Editing a minibinder against an aldolase/citrate lyase family protein

The surface that concerned us had an exposed strand edge, a loop leading out of it, and a helix carrying both hydrophobic and charged side chains. It belonged to an aldolase/citrate lyase family protein from Gammaproteobacteria, and it was covered by a 63-residue minibinder with three strands and a helix. Every structure and binding outcome here was computed, not measured.

The target, possibly one domain of the full protein: AIVLSRIESAAQVQRAIEAAFFTPLGKRGITGGRITGFGRLPLPEYIDLANRQAPIIPMIESRAGVEALSEILQLPGVGMIMEGALDLSLDLDLGPAPLHPQVWQALQGMADACLGAGIPFCANPRTPEQNAVWRARGVRSFLAGEDRGLLHNALKARLHSLQQ

The starting binder: SYGVLLAIKLRNKKGEIEWIFVIFHDVDEEELEEIEELARELLEDNDDEDFVVLDAEVFVHHS

The two are predicted to dock like this:
Amino acid sequence: AIVLSRIESAAQVQRAIEAAFFTPLGKRGITGGRITGFGRLPLPEYIDLANRQAPIIPMIESRAGVEALSEILQLPGVGMIMEGALDLSLDLDLGPAPLHPQVWQALQGMADACLGAGIPFCANPRTPEQNAVWRARGVRSFLAGEDRGLLHNALKARLHSLQQ
Amino acid sequence: SYGVLLAIKLRNKKGEIEWIFVIFHDVDEEELEEIEELARELLEDNDDEDFVVLDAEVFVHHS
């Protein structure tokens, strides 16, 4: 699984898919005529196995990203969409305000699009009220944190809070 | 350095499967070992009453 930060177009995602996947899903080649593990797995099964295990996870954290989401969701290899409410609030010129009503409205629209496409939406609920809304809407993938030197106890506390 | 995604599969009180993710940027080798140990500890220290950790996977890519 590969998280792609600040995705703003389907073209960005398509290029990542092409780099990450073997044919037919992408354009990753078997460079140099060398095939590591070739004698251990038949080549078609090796390529098929590798493609299934490397889903792309775009993070949508800008206006352009929100506007591109419906097109992004049509691309093969997208396994989940992550929201980035803080950076989205900054891109919307709302200041660092991930709880702003305009951000919340955009996140709900993103979740609707993901559910309609059958793609998981990964939420980062910032209040118990947001958590309850996401769970009532069927969201079951959550981002617990980013760029933290996490101690075991701090992560446990966060996991517990997400269950309340 | 590495970009790392920690993926935690759990079963909640209702018996439903949930996935929890943690993202780490600019991870060096020592930090990567710490994240891998964290994943193992989450599976081993499974005494929480609100959920059961079923799996904890570490995905790594060069950045």

In the starting model, the binder's second strand paired with the target's backbone between Arg140 and Asp147, while the binder's helix and following loop lay against the target's helix. Each candidate was made from the best design so far.

We began with glutamate 16 to arginine, and predicted binding stayed about where it was. On the binder's second strand, Glu16 had formed a salt bridge with the target's Arg140. Arg16 packed against that residue instead, bringing like charges together. New packing by the binder's Glu18, Trp19 and Val22 may have offset the repulsion. The edit was not kept.

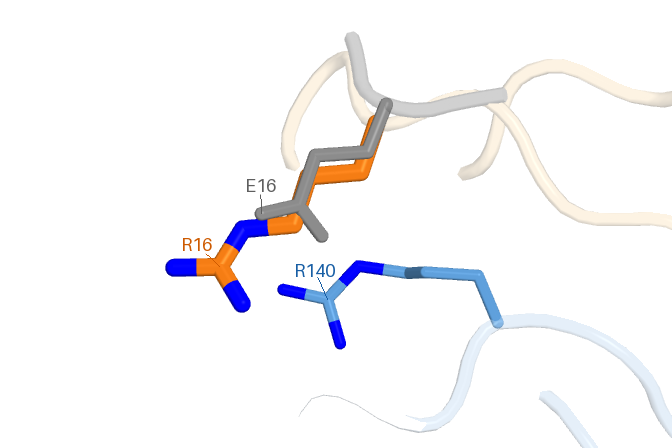
Glutamate 16 to arginine beside the target's Arg140, with the old side chain gray, the new one orange and the target blue. These views use one predicted model apiece and draw its polar contacts as dashes; the text counts only contacts that most of the models share.

Glycine 3 to asparagine made the binder more potent in the prediction. Neither residue made steady contact with the target from this first-strand position, and the binder's His25 lost a hydrogen bond to the target's Glu146, so the contacts did not explain the gain. Replacing flexible glycine may have steadied the strand. Asn3 was carried forward.

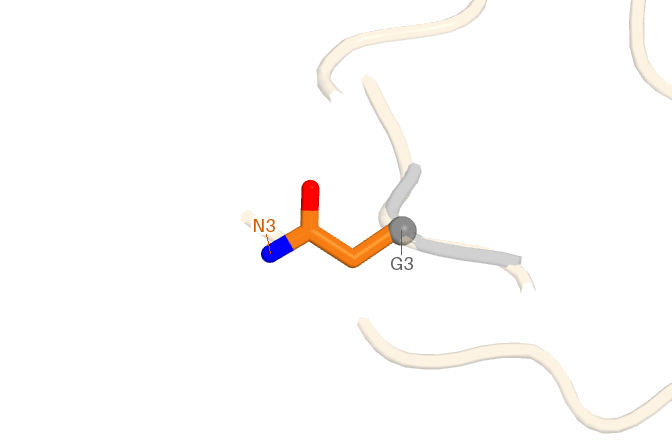
Glycine 3 to asparagine, with no target residue close enough to draw.

The candidate with glutamate 16 to lysine and glutamate 41 to serine underperformed the best design so far in modelled binding. Lys16 gave up the salt bridge to the target's Arg140, while position 41 on the binder's helix only grazed the target's His152, before and after. Arginine had lost the same bridge without penalty, so that loss alone seemed an incomplete explanation. Both edits were dropped.

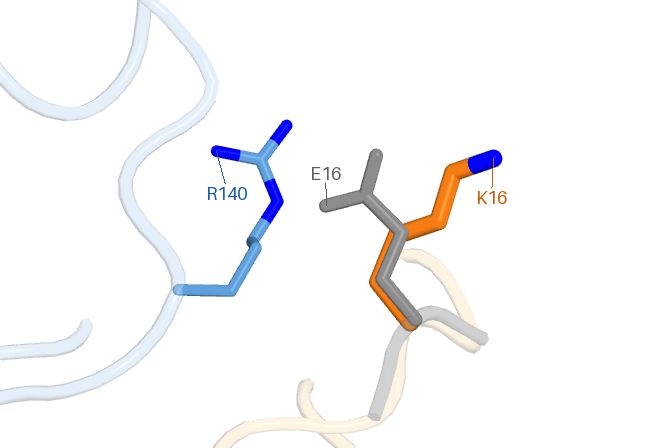
Glutamate 16 to lysine, shown with the target's Arg140.

With leucine 6 to tyrosine and asparagine 12 to threonine, predicted recognition of the target was far poorer. These first-strand positions lost their faint contacts, Leu6 with the target's Leu155 and Asn12 with its Arg135 and Gln163. The whole binder shifted, its Glu18 losing a hydrogen bond to Gln163 and its Ile20 leaving the target's Ala144 and Leu159. Peripheral edits had apparently disturbed the central strand, and neither was kept.

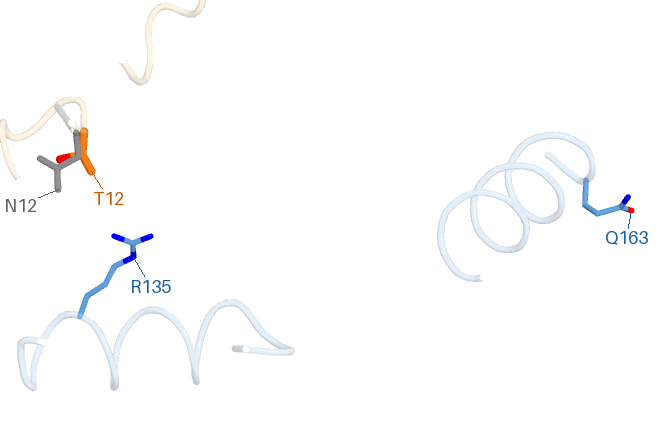
Asparagine 12 to threonine, with the target's Arg135 and Gln163.

Now, when it came to leucine 5 to methionine with phenylalanine 24 to tyrosine, computed binding got worse. The binder's position 5 moved its packing from the target's Val3 to Ile57, while Tyr24 rested on the target's Leu150 as phenylalanine had. Farther off, the binder's Leu42 and Asp48 stopped packing against the target's Lys156. That loosening may have contributed, but neither edit could be singled out, and we left both behind.

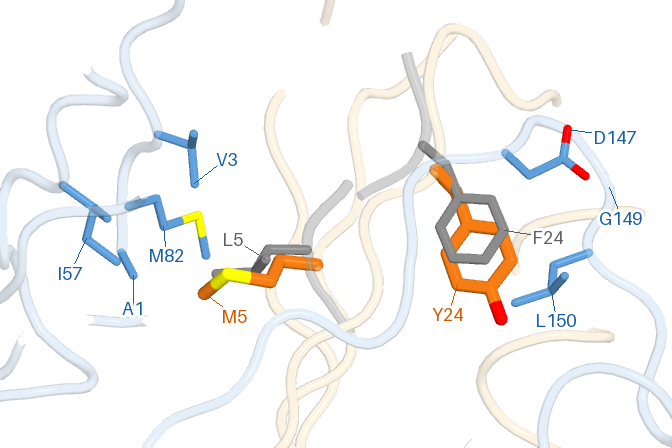
Leucine 5 to methionine and phenylalanine 24 to tyrosine, among target residues including Val3, Ile57 and Leu150.

Lysine 14 to glutamate left the binder about equally potent, according to the prediction. This binder loop position had no lasting contact with the target in either form, which probably explained why reversing its charge mattered so little. The best design so far was unchanged.

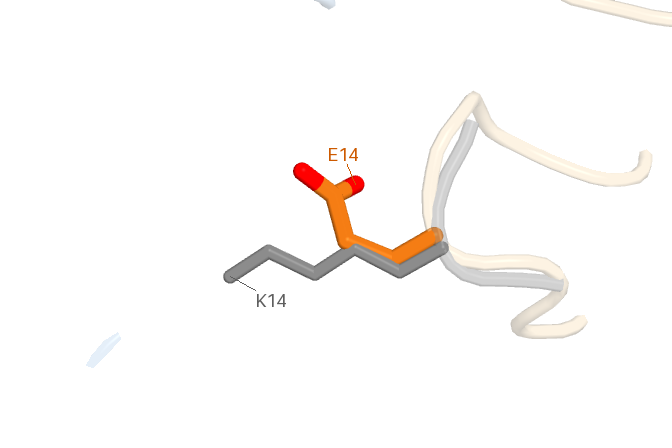
Lysine 14 to glutamate, with the old binder laid onto the new pose and no target residue within drawing distance.

The valine 52 to threonine candidate roughly paralleled the best design so far in predicted binding. Threonine preserved valine's branched shape, which suits a strand, and neither engaged the target from the binder's third strand. The binder's Asp48 lost its contacts with the target's Lys156 and His160 at no evident cost. The edit was set aside.

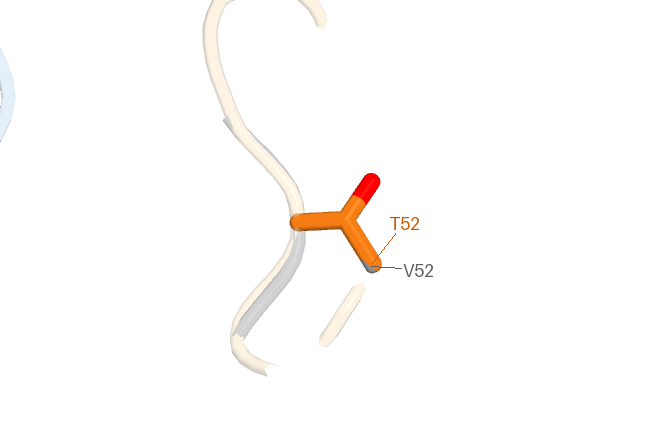
Valine 52 to threonine, with no target residue near enough to show.

The next candidate combined leucine 10 to isoleucine, lysine 14 to glutamate, leucine 42 to valine and valine 52 to threonine, and its predicted recognition of the target improved. Ile10 packed against the target's Gln163, which leucine had only brushed. On the binder's helix, the smaller Val42 kept the target's Leu155 but let go of Lys156. That lysine now formed salt bridges with the binder's Asp45 and Asp47, and the binder's Ile8 reached the target's Leu159.

The edits at 14 and 52 had each been neutral alone, which pointed toward positions 10 and 42, though a combined effect remained possible. All four were carried forward.

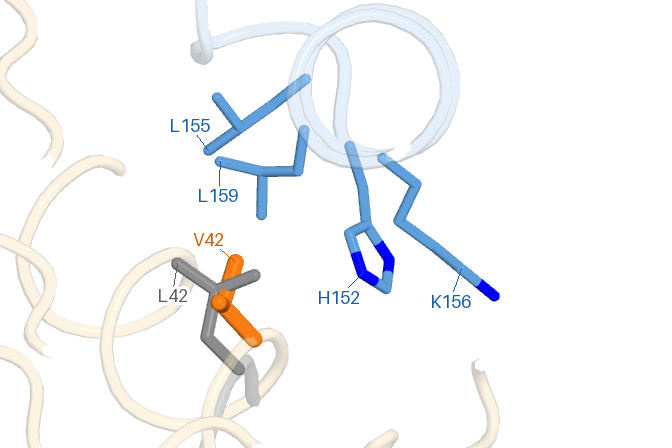
Leucine 42 to valine, facing the target's His152, Leu155, Lys156 and Leu159.

As for leucine 6 to asparagine, expected binding hardly moved. The binder lost its glancing contact with the target's Leu155, along with Ile8 and Ile20 packing against the target's Leu159 and the Glu18 hydrogen bond to the target's Gln163. Some of these losses had also accompanied the earlier tyrosine and threonine pair, so they probably did not explain that drop by themselves. Leu6 stayed.

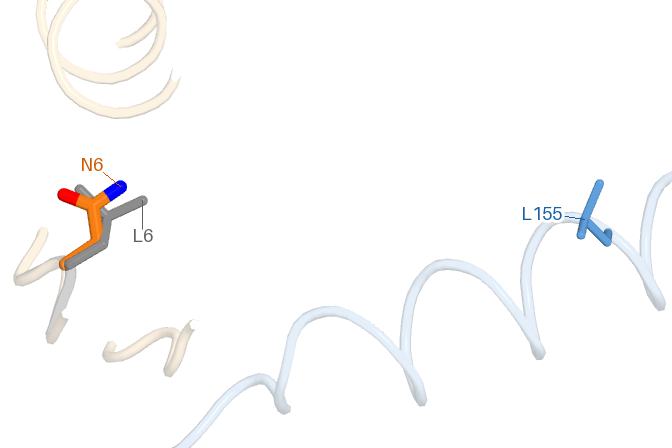
Leucine 6 to asparagine, with the target's Leu155.

Phenylalanine 24 to tryptophan, together with aspartate 48 to asparagine, rendered the binder more potent in modelled binding. On the second strand, Trp24 kept the packing against the target's Asp147 and Leu150 and added a hydrogen bond to the backbone of its Arg148. Tryptophan has a ring NH to donate, which phenylalanine lacks. In the binder's loop, Asn48 held the target's His160 much as aspartate had, and the binder's Glu31 gained packing on Leu150. The new backbone bond was a plausible contributor, although the edits were never separated. Both were kept.

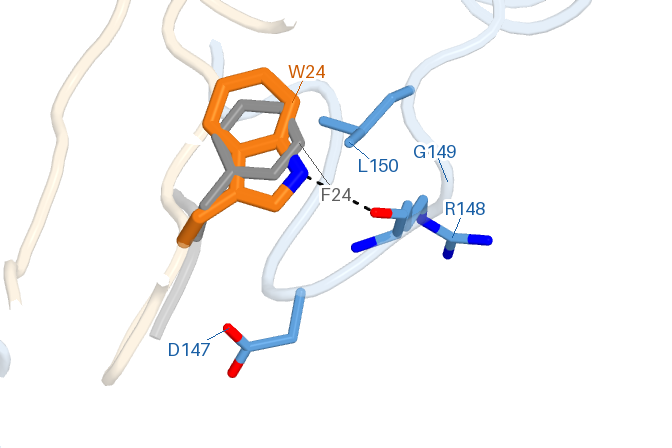
Phenylalanine 24 to tryptophan, beside the target's Asp147, Arg148, Gly149 and Leu150.

The candidate carrying asparagine 12 to arginine and glutamate 31 to phenylalanine fell far short of the best design so far in computed binding. Arg12 reached the target's Gln163 and the backbone of Leu162, but put positive charge near its Arg135. On the binder's helix, Phe31 merely grazed the target's Gly149, and positions 31, 34 and 35 all came off the target's Leu150. Either repulsion or lost packing could have been responsible, and both edits were discarded.

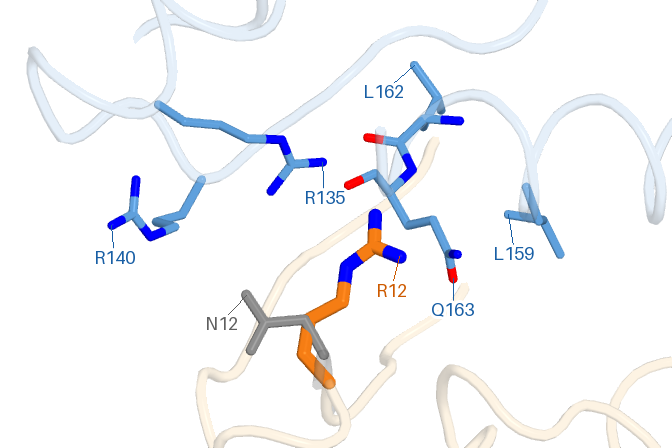
Asparagine 12 to arginine, among target residues including Arg135, Leu162 and Gln163.

With isoleucine 23 to tyrosine, glutamate 49 to leucine, phenylalanine 51 to tryptophan and valine 60 to threonine, modelled recognition was poorer. Tyr23 maintained the backbone pairing but lost isoleucine's packing against the target's Met82 and Leu143, suggesting that this hydrophobic spot suited a compact, branched side chain. The binder's Trp51 kept phenylalanine's partners, while Leu49 and Thr60 made no steady target contact. Position 23 was a reasonable suspect among the four, and none of the edits went forward.

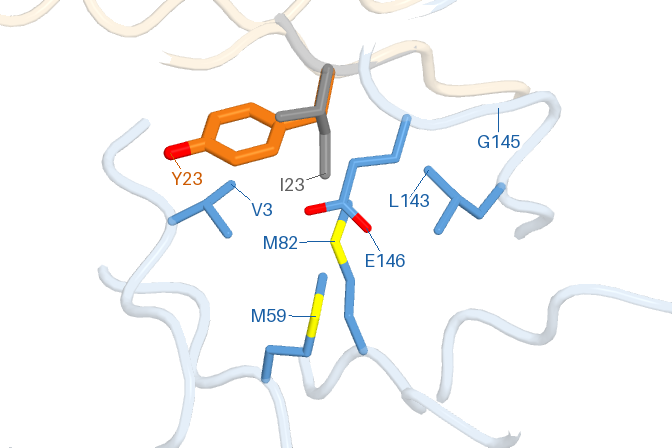
Isoleucine 23 to tyrosine, among target residues including Val3, Met82, Leu143 and Glu146.

When it came to isoleucine 10 to glutamine, predicted binding got far worse. Ile10 by now only brushed the target's Gln163, and Gln10 formed a hydrogen bond to it. But the binder's Glu18 lost its own bond to that residue, and its Trp24 and His25 lost backbone-mediated bonds with the target's Arg148 and Asp147. A hydrophobic side chain at 10 may have helped hold the neighboring strand in place. Here a single edit gained a hydrogen bond locally and still cost a great deal, so Ile10 stayed.

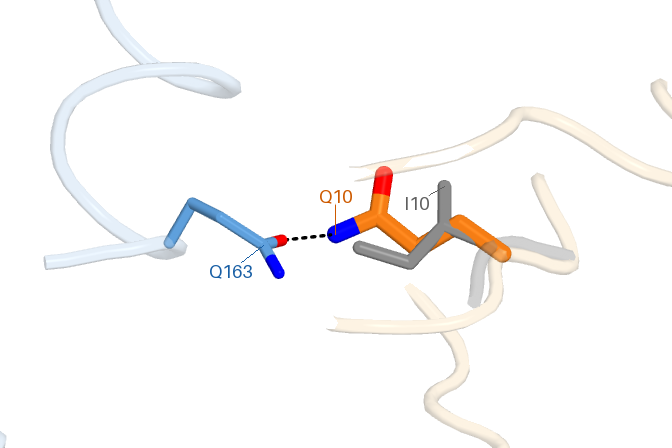
Isoleucine 10 to glutamine, beside the target's Gln163.

Histidine 62 to serine made the binder neither clearly more nor less potent in the prediction. Sitting near the binder's end, on its third strand, neither residue held steadily to the target, so there was presumably little to gain or lose. The edit was not adopted.

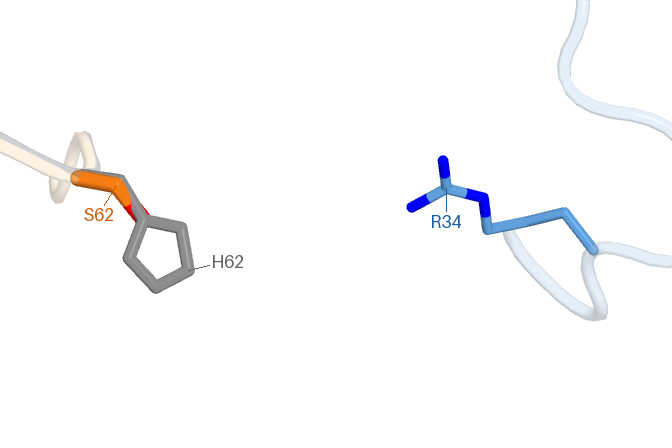
Histidine 62 to serine, shown with the target's Arg34.

The candidate with glutamate 18 to alanine, glutamate 41 to glutamine, phenylalanine 51 to leucine and phenylalanine 59 to leucine greatly underperformed the best design so far in predicted binding. Ala18 packed against the target's Arg140 and Phe142, but could make neither glutamate's salt bridge to Arg135 nor its hydrogen bond to Gln163. The binder's Gln41 and Leu51 kept the old partners, while Leu59 nearly lost the target's Ala1. Losing Glu18 was a likely cost, even though the binder's Glu16 picked up a bridge to Arg135. All four edits were dropped.

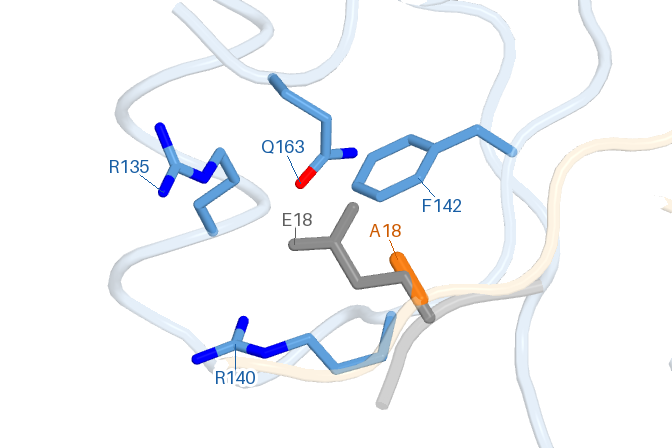
Glutamate 18 to alanine, with the target's Arg135, Arg140, Phe142 and Gln163.

After isoleucine 8 to threonine, glutamate 18 to lysine, aspartate 50 to asparagine and phenylalanine 51 to leucine, computed recognition was much poorer. Lys18 traded the bridge to the target's Arg135 for hydrogen bonds to the backbone at the target's end. Thr8 scarcely reached the target's Leu159, Asn50 lost aspartate's bonds to the target's His160 and Gln164, and Leu51 came off the target's Gln163. The penalty may have been shared among these sites, and nothing was retained.

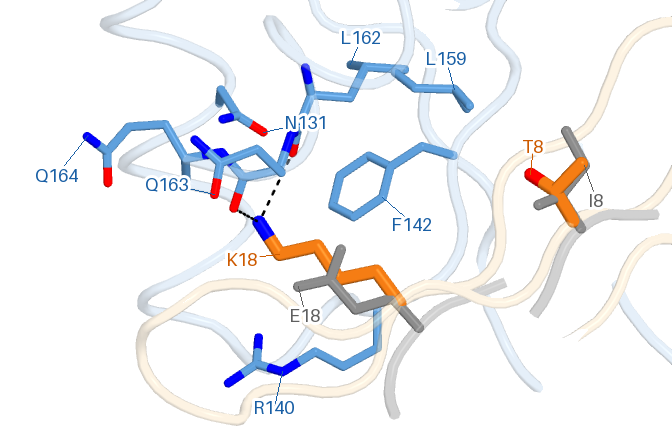
Glutamate 18 to lysine and isoleucine 8 to threonine, among target residues including Phe142, Leu159, Gln163 and Gln164.

Now, for leucine 5 to lysine, glutamate 18 to glutamine, glutamate 34 to glutamine and glutamate 49 to aspartate, predicted binding became far weaker. Gln18 kept the hydrogen bond to the target's Gln163 but, being neutral, lost the bridge to its Arg135. Lys5 replaced hydrophobic packing on the target's Val3 with glancing contacts. Gln34 still lay on the target's Leu150, and the binder's position 49 had little contact either way. Removing charge at 18 and adding it at 5 were both plausible causes. These edits were not kept.

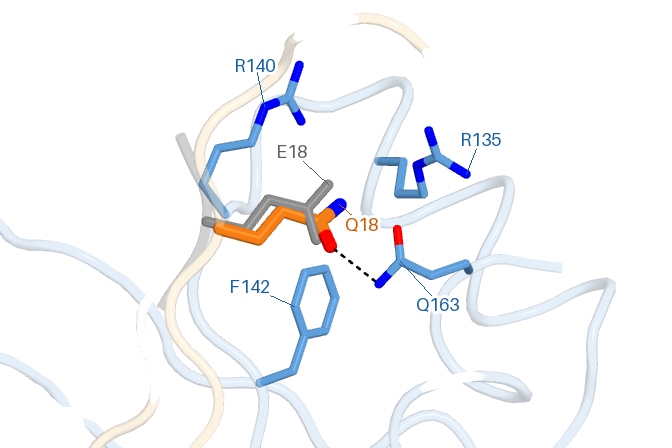
Glutamate 18 to glutamine, with the target's Arg135, Arg140, Phe142 and Gln163.

The best design overall therefore carried glycine 3 to asparagine, leucine 10 to isoleucine, lysine 14 to glutamate, phenylalanine 24 to tryptophan, leucine 42 to valine, aspartate 48 to asparagine and valine 52 to threonine. Its predicted binding was far better than the starting binder's, and its interface was modelled with confidence.

Its sequence: SYNVLLAIKIRNKEGEIEWIFVIWHDVDEEELEEIEELAREVLEDNDNEDFTVLDAEVFVHHS

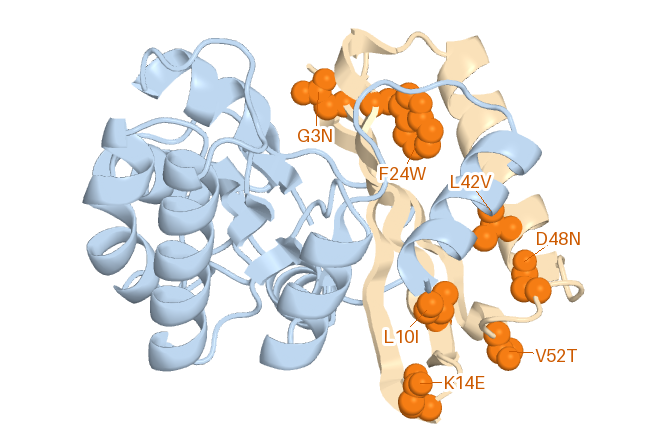
The final complex, with the target pale blue, the binder pale orange and side chains that differ from the start as orange spheres.

So what did this target want? The predictions favored a binder strand paired to the target's backbone through Trp19, Phe21 and Ile23, with hydrophobic Ile20, Phe21 and Ile23 covering the target's Phe142, Met82 and their neighbors. They favored glutamate at binder position 18, opposite the target's Arg135: every candidate that replaced it fared far worse, though always with other edits. At binder position 24, the favored design had tryptophan, able both to pack and to donate a hydrogen bond.

Around that strand, the predictions favored a binder helix resting on the target's Leu150, acidic Asp45 facing the target's Lys156, and Asp50 and aromatic Phe51 near the target's His160. On the binder's first strand they favored asparagine over glycine at 3, and hydrophobic residues at 5, 8 and 10. The clearest thing to avoid was glutamine at 10. Less certainly, since they came in groups of edits, the predictions also disfavored replacing Asn12, putting tyrosine at 23, and setting a charge against the target's Val3.